Nanobody design against the addiction module toxin RelE

The target was the addiction module toxin RelE from Bacteroidota: MPIFALKKIEAIIGKQEFFEIIIDGKSQYEDFCDKIKGNQQYNSELKTILSYMDLVANLQSLPEKRFKDITLAKETVKEYEFKSKNLRAYAFHIKKTGKLVAYWGFKNSQKKDIVKFRSIKKQYLQSLEK

Starting nanobody, numbered sequentially along the chain: QVQLVESGGGLVQAGGSLRLSCAASGYTSGILRMGWFRQAPGKEREGVAAMFLVTGRTLYADSVKGRFTISRDKGKNTVYLQMDSLKPEDTATYYCAALYLNEGGDLYEQWGQGTQVTVSS

Here is the predicted structure of the unmutated complex.
Amino acid sequence: MPIFALKKIEAIIGKQEFFEIIIDGKSQYEDFCDKIKGNQQYNSELKTILSYMDLVANLQSLPEKRFKDITLAKETVKEYEFKSKNLRAYAFHIKKTGKLVAYWGFKNSQKKDIVKFRSIKKQYLQSLEK
Amino acid sequence: QVQLVESGGGLVQAGGSLRLSCAASGYTSGILRMGWFRQAPGKEREGVAAMFLVTGRTLYADSVKGRFTISRDKGKNTVYLQMDSLKPEDTATYYCAALYLNEGGDLYEQWGQGTQVTVSS
Repeated sequence: MPIFALKKIEAIIGKQEFFEIIIDGKSQYEDFCDKIKGNQQYNSELKTILSYMDLVANLQSLPEKRFKDITLAKETVKEYEFKSKNLRAYAFHIKKTGKLVAYWGFKNSQKKDIVKFRSIKKQYLQSLEK
Repeated sequence: QVQLVESGGGLVQAGGSLRLSCAASGYTSGILRMGWFRQAPGKEREGVAAMFLVTGRTLYADSVKGRFTISRDKGKNTVYLQMDSLKPEDTATYYCAALYLNEGGDLYEQWGQGTQVTVSS
């Protein structure tokens, strides 16, 4: 069972809070930033996805091509996908008004990445059980 | 780094107008959102208006909708807040703020020094 920690994204100011996930001491966001380092297109798209999170934190709607509810039927904890041309970020609902950004990936691996995201969500929620 | 310089505050009578400016300099290519917050004595800081530079979307607090307009210069590094039909309740220190992503991948909210707006009855 992984050890989870949350880090609030303090720079996003709004009615909804955003958090990044730390898994066994490793920031998923930082690892993804390292992976795309030096790619100008991907770094431009990272800015786009972060801008969408900032809009959502301020209760602004976005079209499904940018921000999509991907929650499976009968799931009580909502799941979300932030999208740019080539990049994806996956989040699930936490606390009263928060979103935990749990996985970052690429469009061309979306199906595989959603499976990984849902595994992380399940493990995190299990880690909260007493 | 991003630096923000505000101007245009002052004293105005109720019903009057002011235009605030915020000029950004430094690493401006990383700016994702520019906007205005305000704080009156004894009150919490509140968002007033924002321009989301990636999408072009603007957002206003309900209390200023229809009276305030955020806009930007053609150069894209200066935003303005046109404040019309000012009320005593608009009296506050107004702060320019920018959300930006630095070259190292860190996300910051940068703040200006603030400019005072006082609306007398």

All structures and binding outcomes here were computed, and none was measured experimentally.

1. The R57P/L99D candidate was predicted to bind far worse than the starting template and was dropped. Binder R57 had hydrogen-bonded to the backbone of target S61, and L99 had rested against target A11 and D54. The candidate could not be placed reliably, but proline cannot donate that bond, and aspartate may have been repelled by target D54.

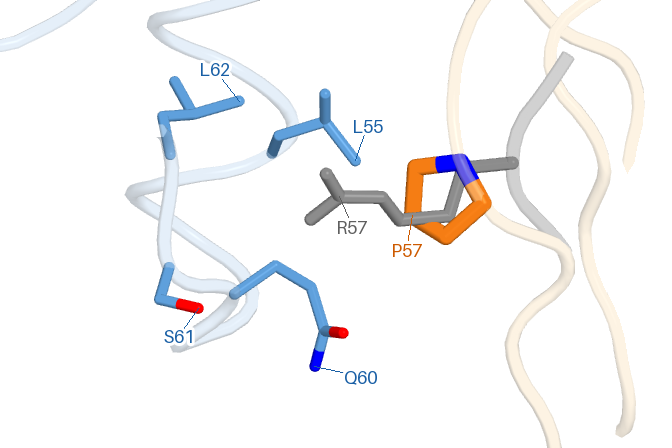
R57P laid onto the earlier pose near target L55, Q60, S61 and L62, with the old side chain gray, the new orange and target residues blue. The close-ups each come from a single predicted structure, whose polar contacts are dashed; the text follows the consensus of the predictions, so the two can differ.

2. With R33Y/L107I/Y108T, the predicted hold on the target loosened, and the template stayed. Tyrosine at binder position 33 replaced a salt bridge to target D54 with hydrogen bonds to D54 and the A11 backbone. Binder I107 kept target A11 but lost I12, and position 108 lost its faint touch on A11. The lost charge pairing or nonpolar contact may have mattered.

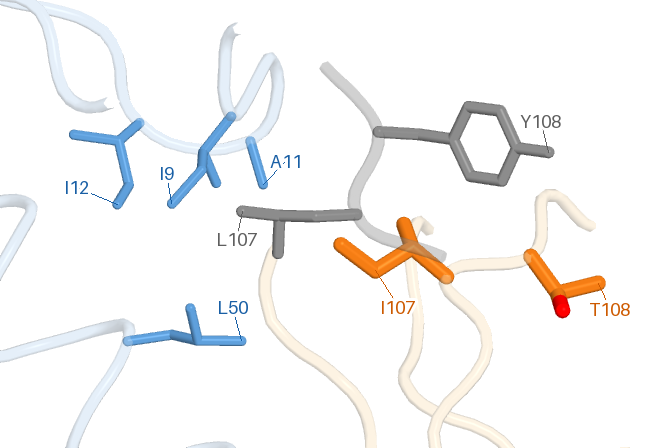
L107I and Y108T with target I9, A11, I12 and L50.

3. T55S/L99R/Y108L appeared highly detrimental to predicted binding and was discarded. Binder T55 had lain against target Y52, and L99 against target A11 and D54, while Y108 had only grazed A11. No dependable complex emerged, so the new contacts were unknown. As in candidate 1, a charge had replaced the nonpolar L99.

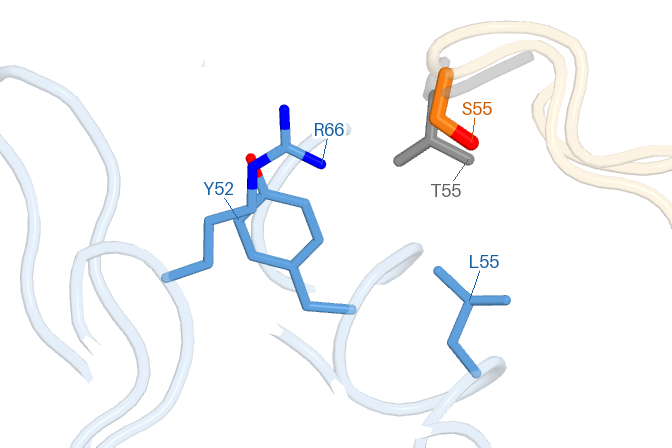
T55S laid onto the earlier pose near target Y52, L55 and R66.

4. With D106R/L107S, the binder was predicted to bind more tightly and became the template. In CDR3, D106 had lacked a stable partner, whereas R106 formed a salt bridge with target E30. Binder S107 gave up the leucine's contacts with target A11 and I12, while binder R33, F52 and L59 gained target I13. Reversing the charge near a glutamate plausibly helped, though neither edit was tried alone.

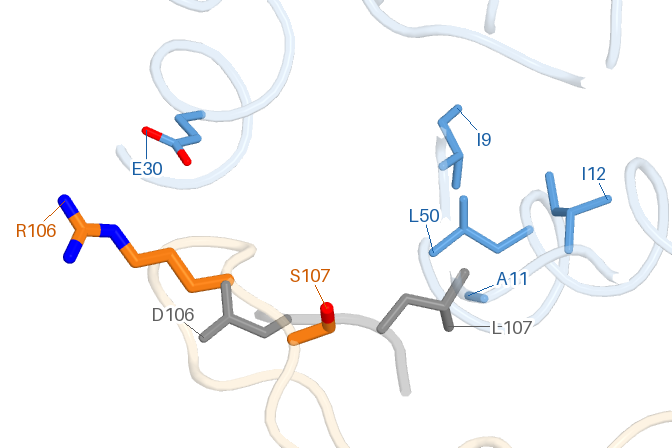
D106R and L107S with target A11, I12 and E30.

5. The L59A candidate was predicted to associate more readily than the template and replaced it. Shortening this CDR2 side chain removed its contact with target I13, which binder R33, F52 and R57 also released. Instead, binder F52 gained target S51, V54 gained target T48, and R57 gained target D54. The smaller residue may have let CDR2 settle against that target helix.

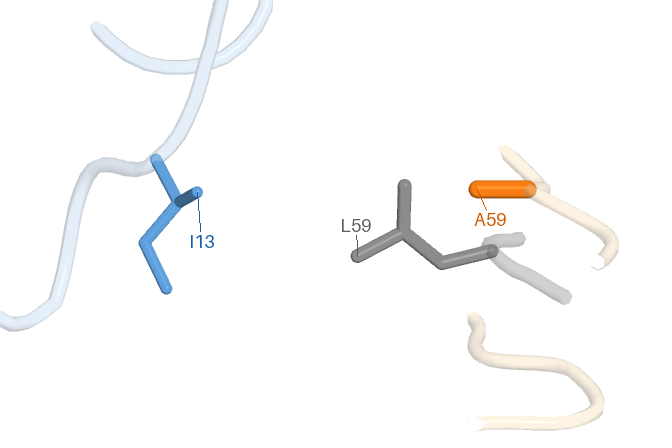
L59A with target I13.

6. The T55I/L99I/L101W candidate was dropped, with much worse computed binding. Binder T55 had contacted target S51 and L55, L99 target A11, and L101 target L50. No reliable binding arrangement was found. All the replacements were hydrophobic, so a poor fit of shape or size was one possible cause.

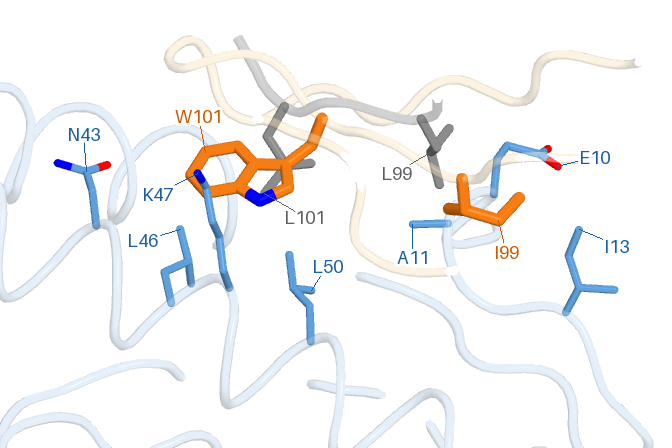
L101W and L99I with target A11, I13, L46, K47 and L50.

7. With G105D/R106F, the modelled hold loosened sharply, and neither edit was kept. Binder R106 had by now formed salt bridges with target E20 and E30 and a hydrogen bond with target S27. Phenylalanine could supply none of these and lay against target I9, A11 and Y29. The backbone hydrogen bond to Y29 moved from binder position 105 to G104, suggesting a rearranged loop.

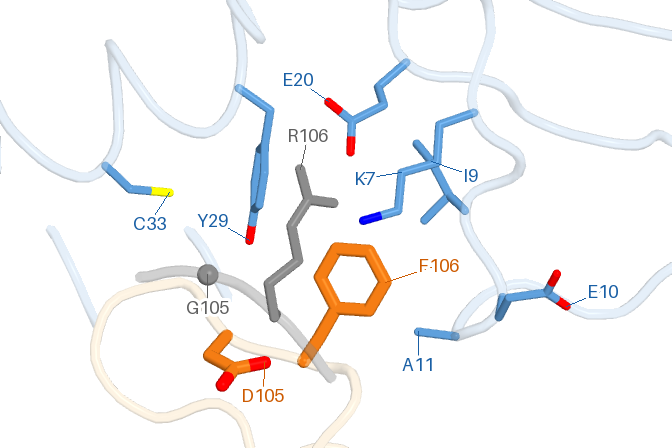
R106F and G105D with target K7, I9, A11, E20 and Y29.

8. R33K/F52W/Y108K appeared beneficial to predicted binding and gave the new template. Binder W52 kept the phenylalanine's contacts with target S51 and D54, reached A11 and L50, and hydrogen-bonded to D54. Binder position 33 still only brushed the target, and 108 had no lasting contact. The binder's I31 backbone also bonded to target K47, and L101 gained target L46. The larger ring with its NH donor offered a plausible explanation, but no edit was isolated.

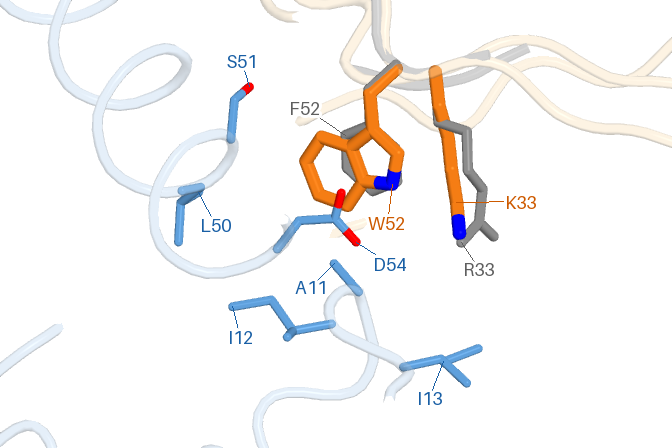
F52W and R33K with target A11, I13, L50, S51 and D54.

9. With L32R/L99R/G105F, the binder was predicted to bind far less tightly, and the template stood. Binder L32 had leaned on target K47 and L50, L99 had met target A11, and the G105 backbone had bonded to target Y29. The new pose was too uncertain to read, but arginines may have suited those leucine sites poorly, especially beside the positive K47.

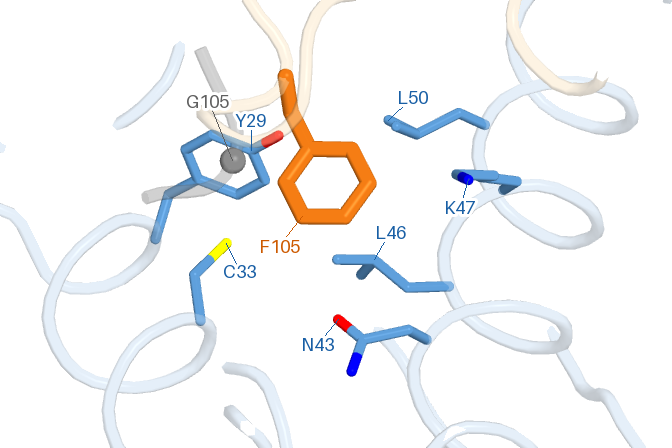
G105F with target Y29, C33, N43 and L46.

10. The W52R/G105N candidate was expected to associate much less readily and was discarded. Binder R52 formed a salt bridge with target D54 and touched L55, but lost target A11, L50 and S51. Binder N105 kept the backbone bond to target Y29 and added contacts with C33, N43 and L46. These gains apparently could not offset losing the aromatic ring, the glycine's flexibility, or both.

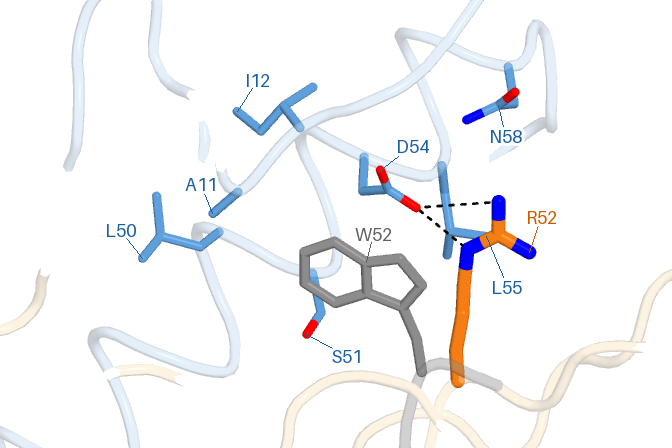
W52R with target A11, L50, S51, D54 and L55.

11. The L32P/R106Y/S107R candidate bound far worse in the prediction and was dropped. It yielded no trustworthy pose. Binder L32 had contacted target K47 and L50, R106 had paired with target E20 and E30, and S107 had skimmed target A11. Tyrosine could not maintain those salt bridges, and proline may have distorted CDR1.

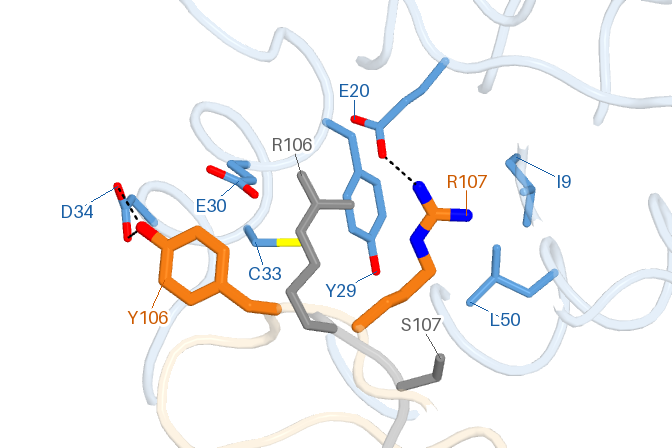
R106Y and S107R with target I9, E20, Y29 and E30.

12. With S29T/G104L, the predicted hold was essentially unchanged, so the template was retained. Binder T29 kept the serine's backbone hydrogen bond to target K47, and L104, like the glycine, only brushed the target around E30 and C33. Binder R106 gained contact with target K7, while I31 lost its bond to K47. Neither new side chain engaged much, which probably explained the tolerance.

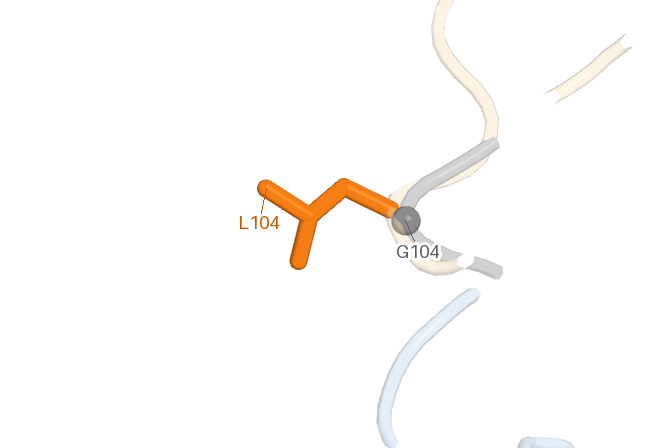
G104L, with no target residue close enough to be drawn.

13. G30N/K33R/S107L appeared detrimental to computed binding and was not carried forward. Binder positions 30 and 107 remained marginal contacts, while R33, unlike the lysine, hydrogen-bonded to the backbone of target A11. Binder W52 lost target A11 and L50, and I31 lost its bond to target K47. The edits together may have disturbed the seating of the tryptophan.

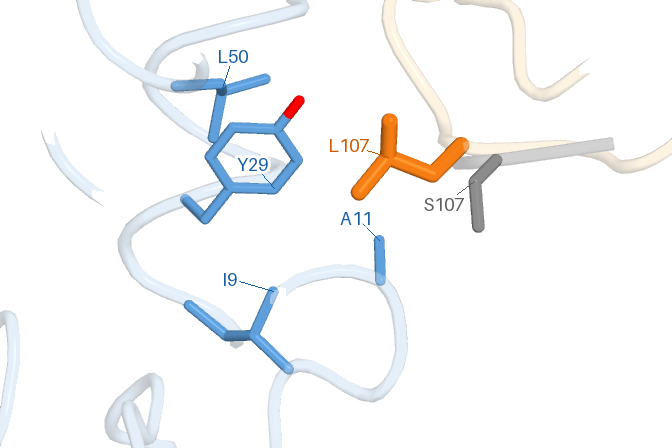
S107L with target I9, A11, Y29 and L50.

14. With K33R/R57Y/G105E, the binder was modelled as binding far less tightly, leaving the template in place. Binder R57 had formed a salt bridge with target D54 and lain along L55 and N58. Binder G105 had bonded to target Y29, while K33 had made little contact. No credible pose resulted, so the loss of charge at 57 or of flexibility at 105 remained conjectural causes.

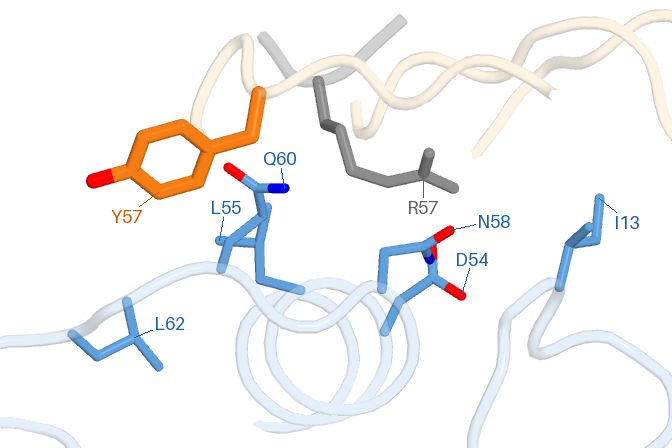
R57Y with target D54, L55, N58 and Q60.

15. The L101F/G105F/R106S candidate was predicted to associate far less readily and was set aside. Binder F101 kept target L46 and L50, added K47 and took over the backbone bond to Y29. Binder F105 spread across target I9, E20, Y29, L50 and W104. Binder S106 hydrogen-bonded to target K7, but the salt bridges to E20 and E30 were gone. Added aromatic contact seemed a poor substitute for the loop's earlier arrangement.

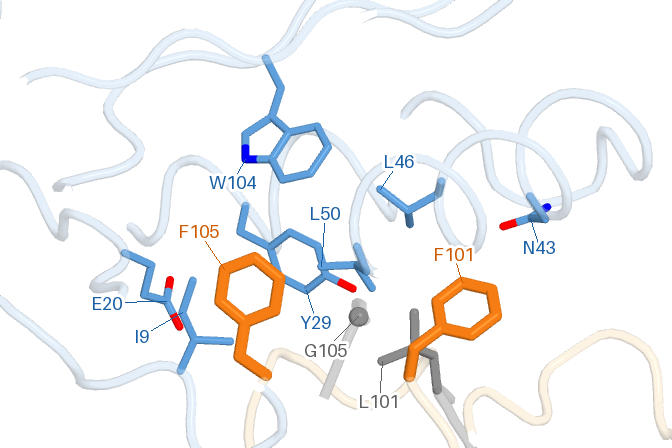
G105F and L101F, with the old binder laid onto the new pose, near target I9, E20, Y29, L46 and L50.

16. The K33W candidate had worse predicted binding and was dropped. The lysine had grazed target A11 and I13, and the tryptophan grazed only A11, so direct contacts explained little. Neighbouring binder L32 lost target L50, suggesting that the bulky ring acted indirectly by shifting CDR1.

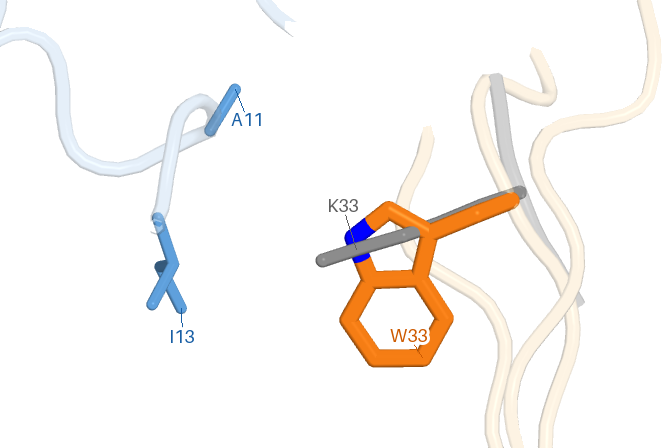
K33W with target A11 and I13.

17. With W52F/V54I, the computed hold stayed about the same, and the template was kept. Binder F52 retained target S51 and D54 but lost A11, L50 and the hydrogen bond. Binder I54 kept target T48 and exchanged S51 for K47. Binder I31, L32 and L101 also shed contacts, so the contacts did not explain the even result. Tryptophan seemed dispensable, at least alongside isoleucine.

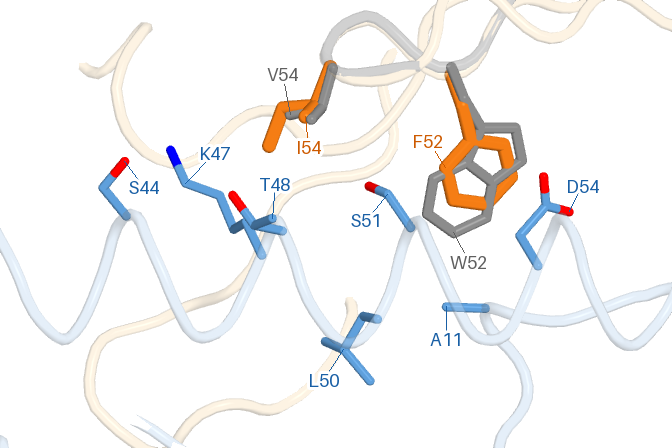
W52F and V54I with target A11, K47, T48, L50, S51 and D54.

18. W52F/L101D appeared strongly detrimental to predicted binding and was discarded. Binder F52 again held only target S51 and D54. Binder L101 had nestled against target L46 and L50, whereas aspartate scarcely reached the target, and binder R106 traded target E20 for D34. Since W52F was tolerated in candidate 17, a charge facing those leucines was the likelier cause, although V54I might have compensated there.

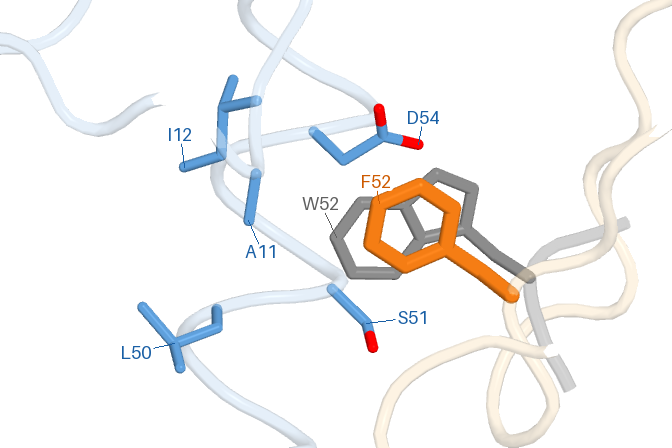
W52F with target A11, I12, L50, S51 and D54.

The best design was candidate 8, which carried R33K/F52W/L59A/D106R/L107S/Y108K. It had a confidently modelled interface and was predicted to bind far better than the starting nanobody.

Final sequence: QVQLVESGGGLVQAGGSLRLSCAASGYTSGILKMGWFRQAPGKEREGVAAMWLVTGRTAYADSVKGRFTISRDKGKNTVYLQMDSLKPEDTATYYCAALYLNEGGRSKEQWGQGTQVTVSS

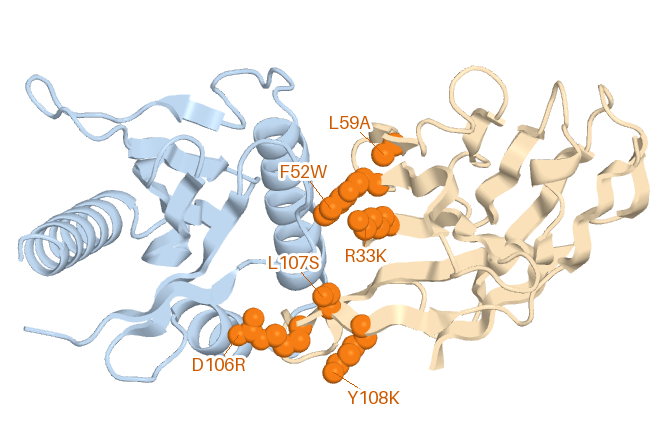
The whole final complex, with the target pale blue, the binder pale orange and side chains that differ from the start as orange spheres.

The predictions favored a binder that covered the target helix from L46 to N58. In CDR2, this meant an aromatic residue at 52 against target S51 and D54, valine or isoleucine at 54, threonine at 55, and arginine at 57 paired with target D54. Alanine was favored over leucine at binder position 59, the only gain traced to a single edit. In CDR1, backbone hydrogen bonds held target K47, and binder L32 covered K47 and L50.

In CDR3, the predictions favored leucine at 99 against target A11, leucine at 101 against target L46 and L50, glycine at 105 bonded to target Y29, and arginine at 106 reaching target E20 and E30. They disfavored tryptophan at binder position 33, charges at 32, 52, 99 or 101, and replacing binder R57, G105 or R106, even where new contacts appeared. Apart from K33W, those losses came from combined edits, so the share of each position remained uncertain.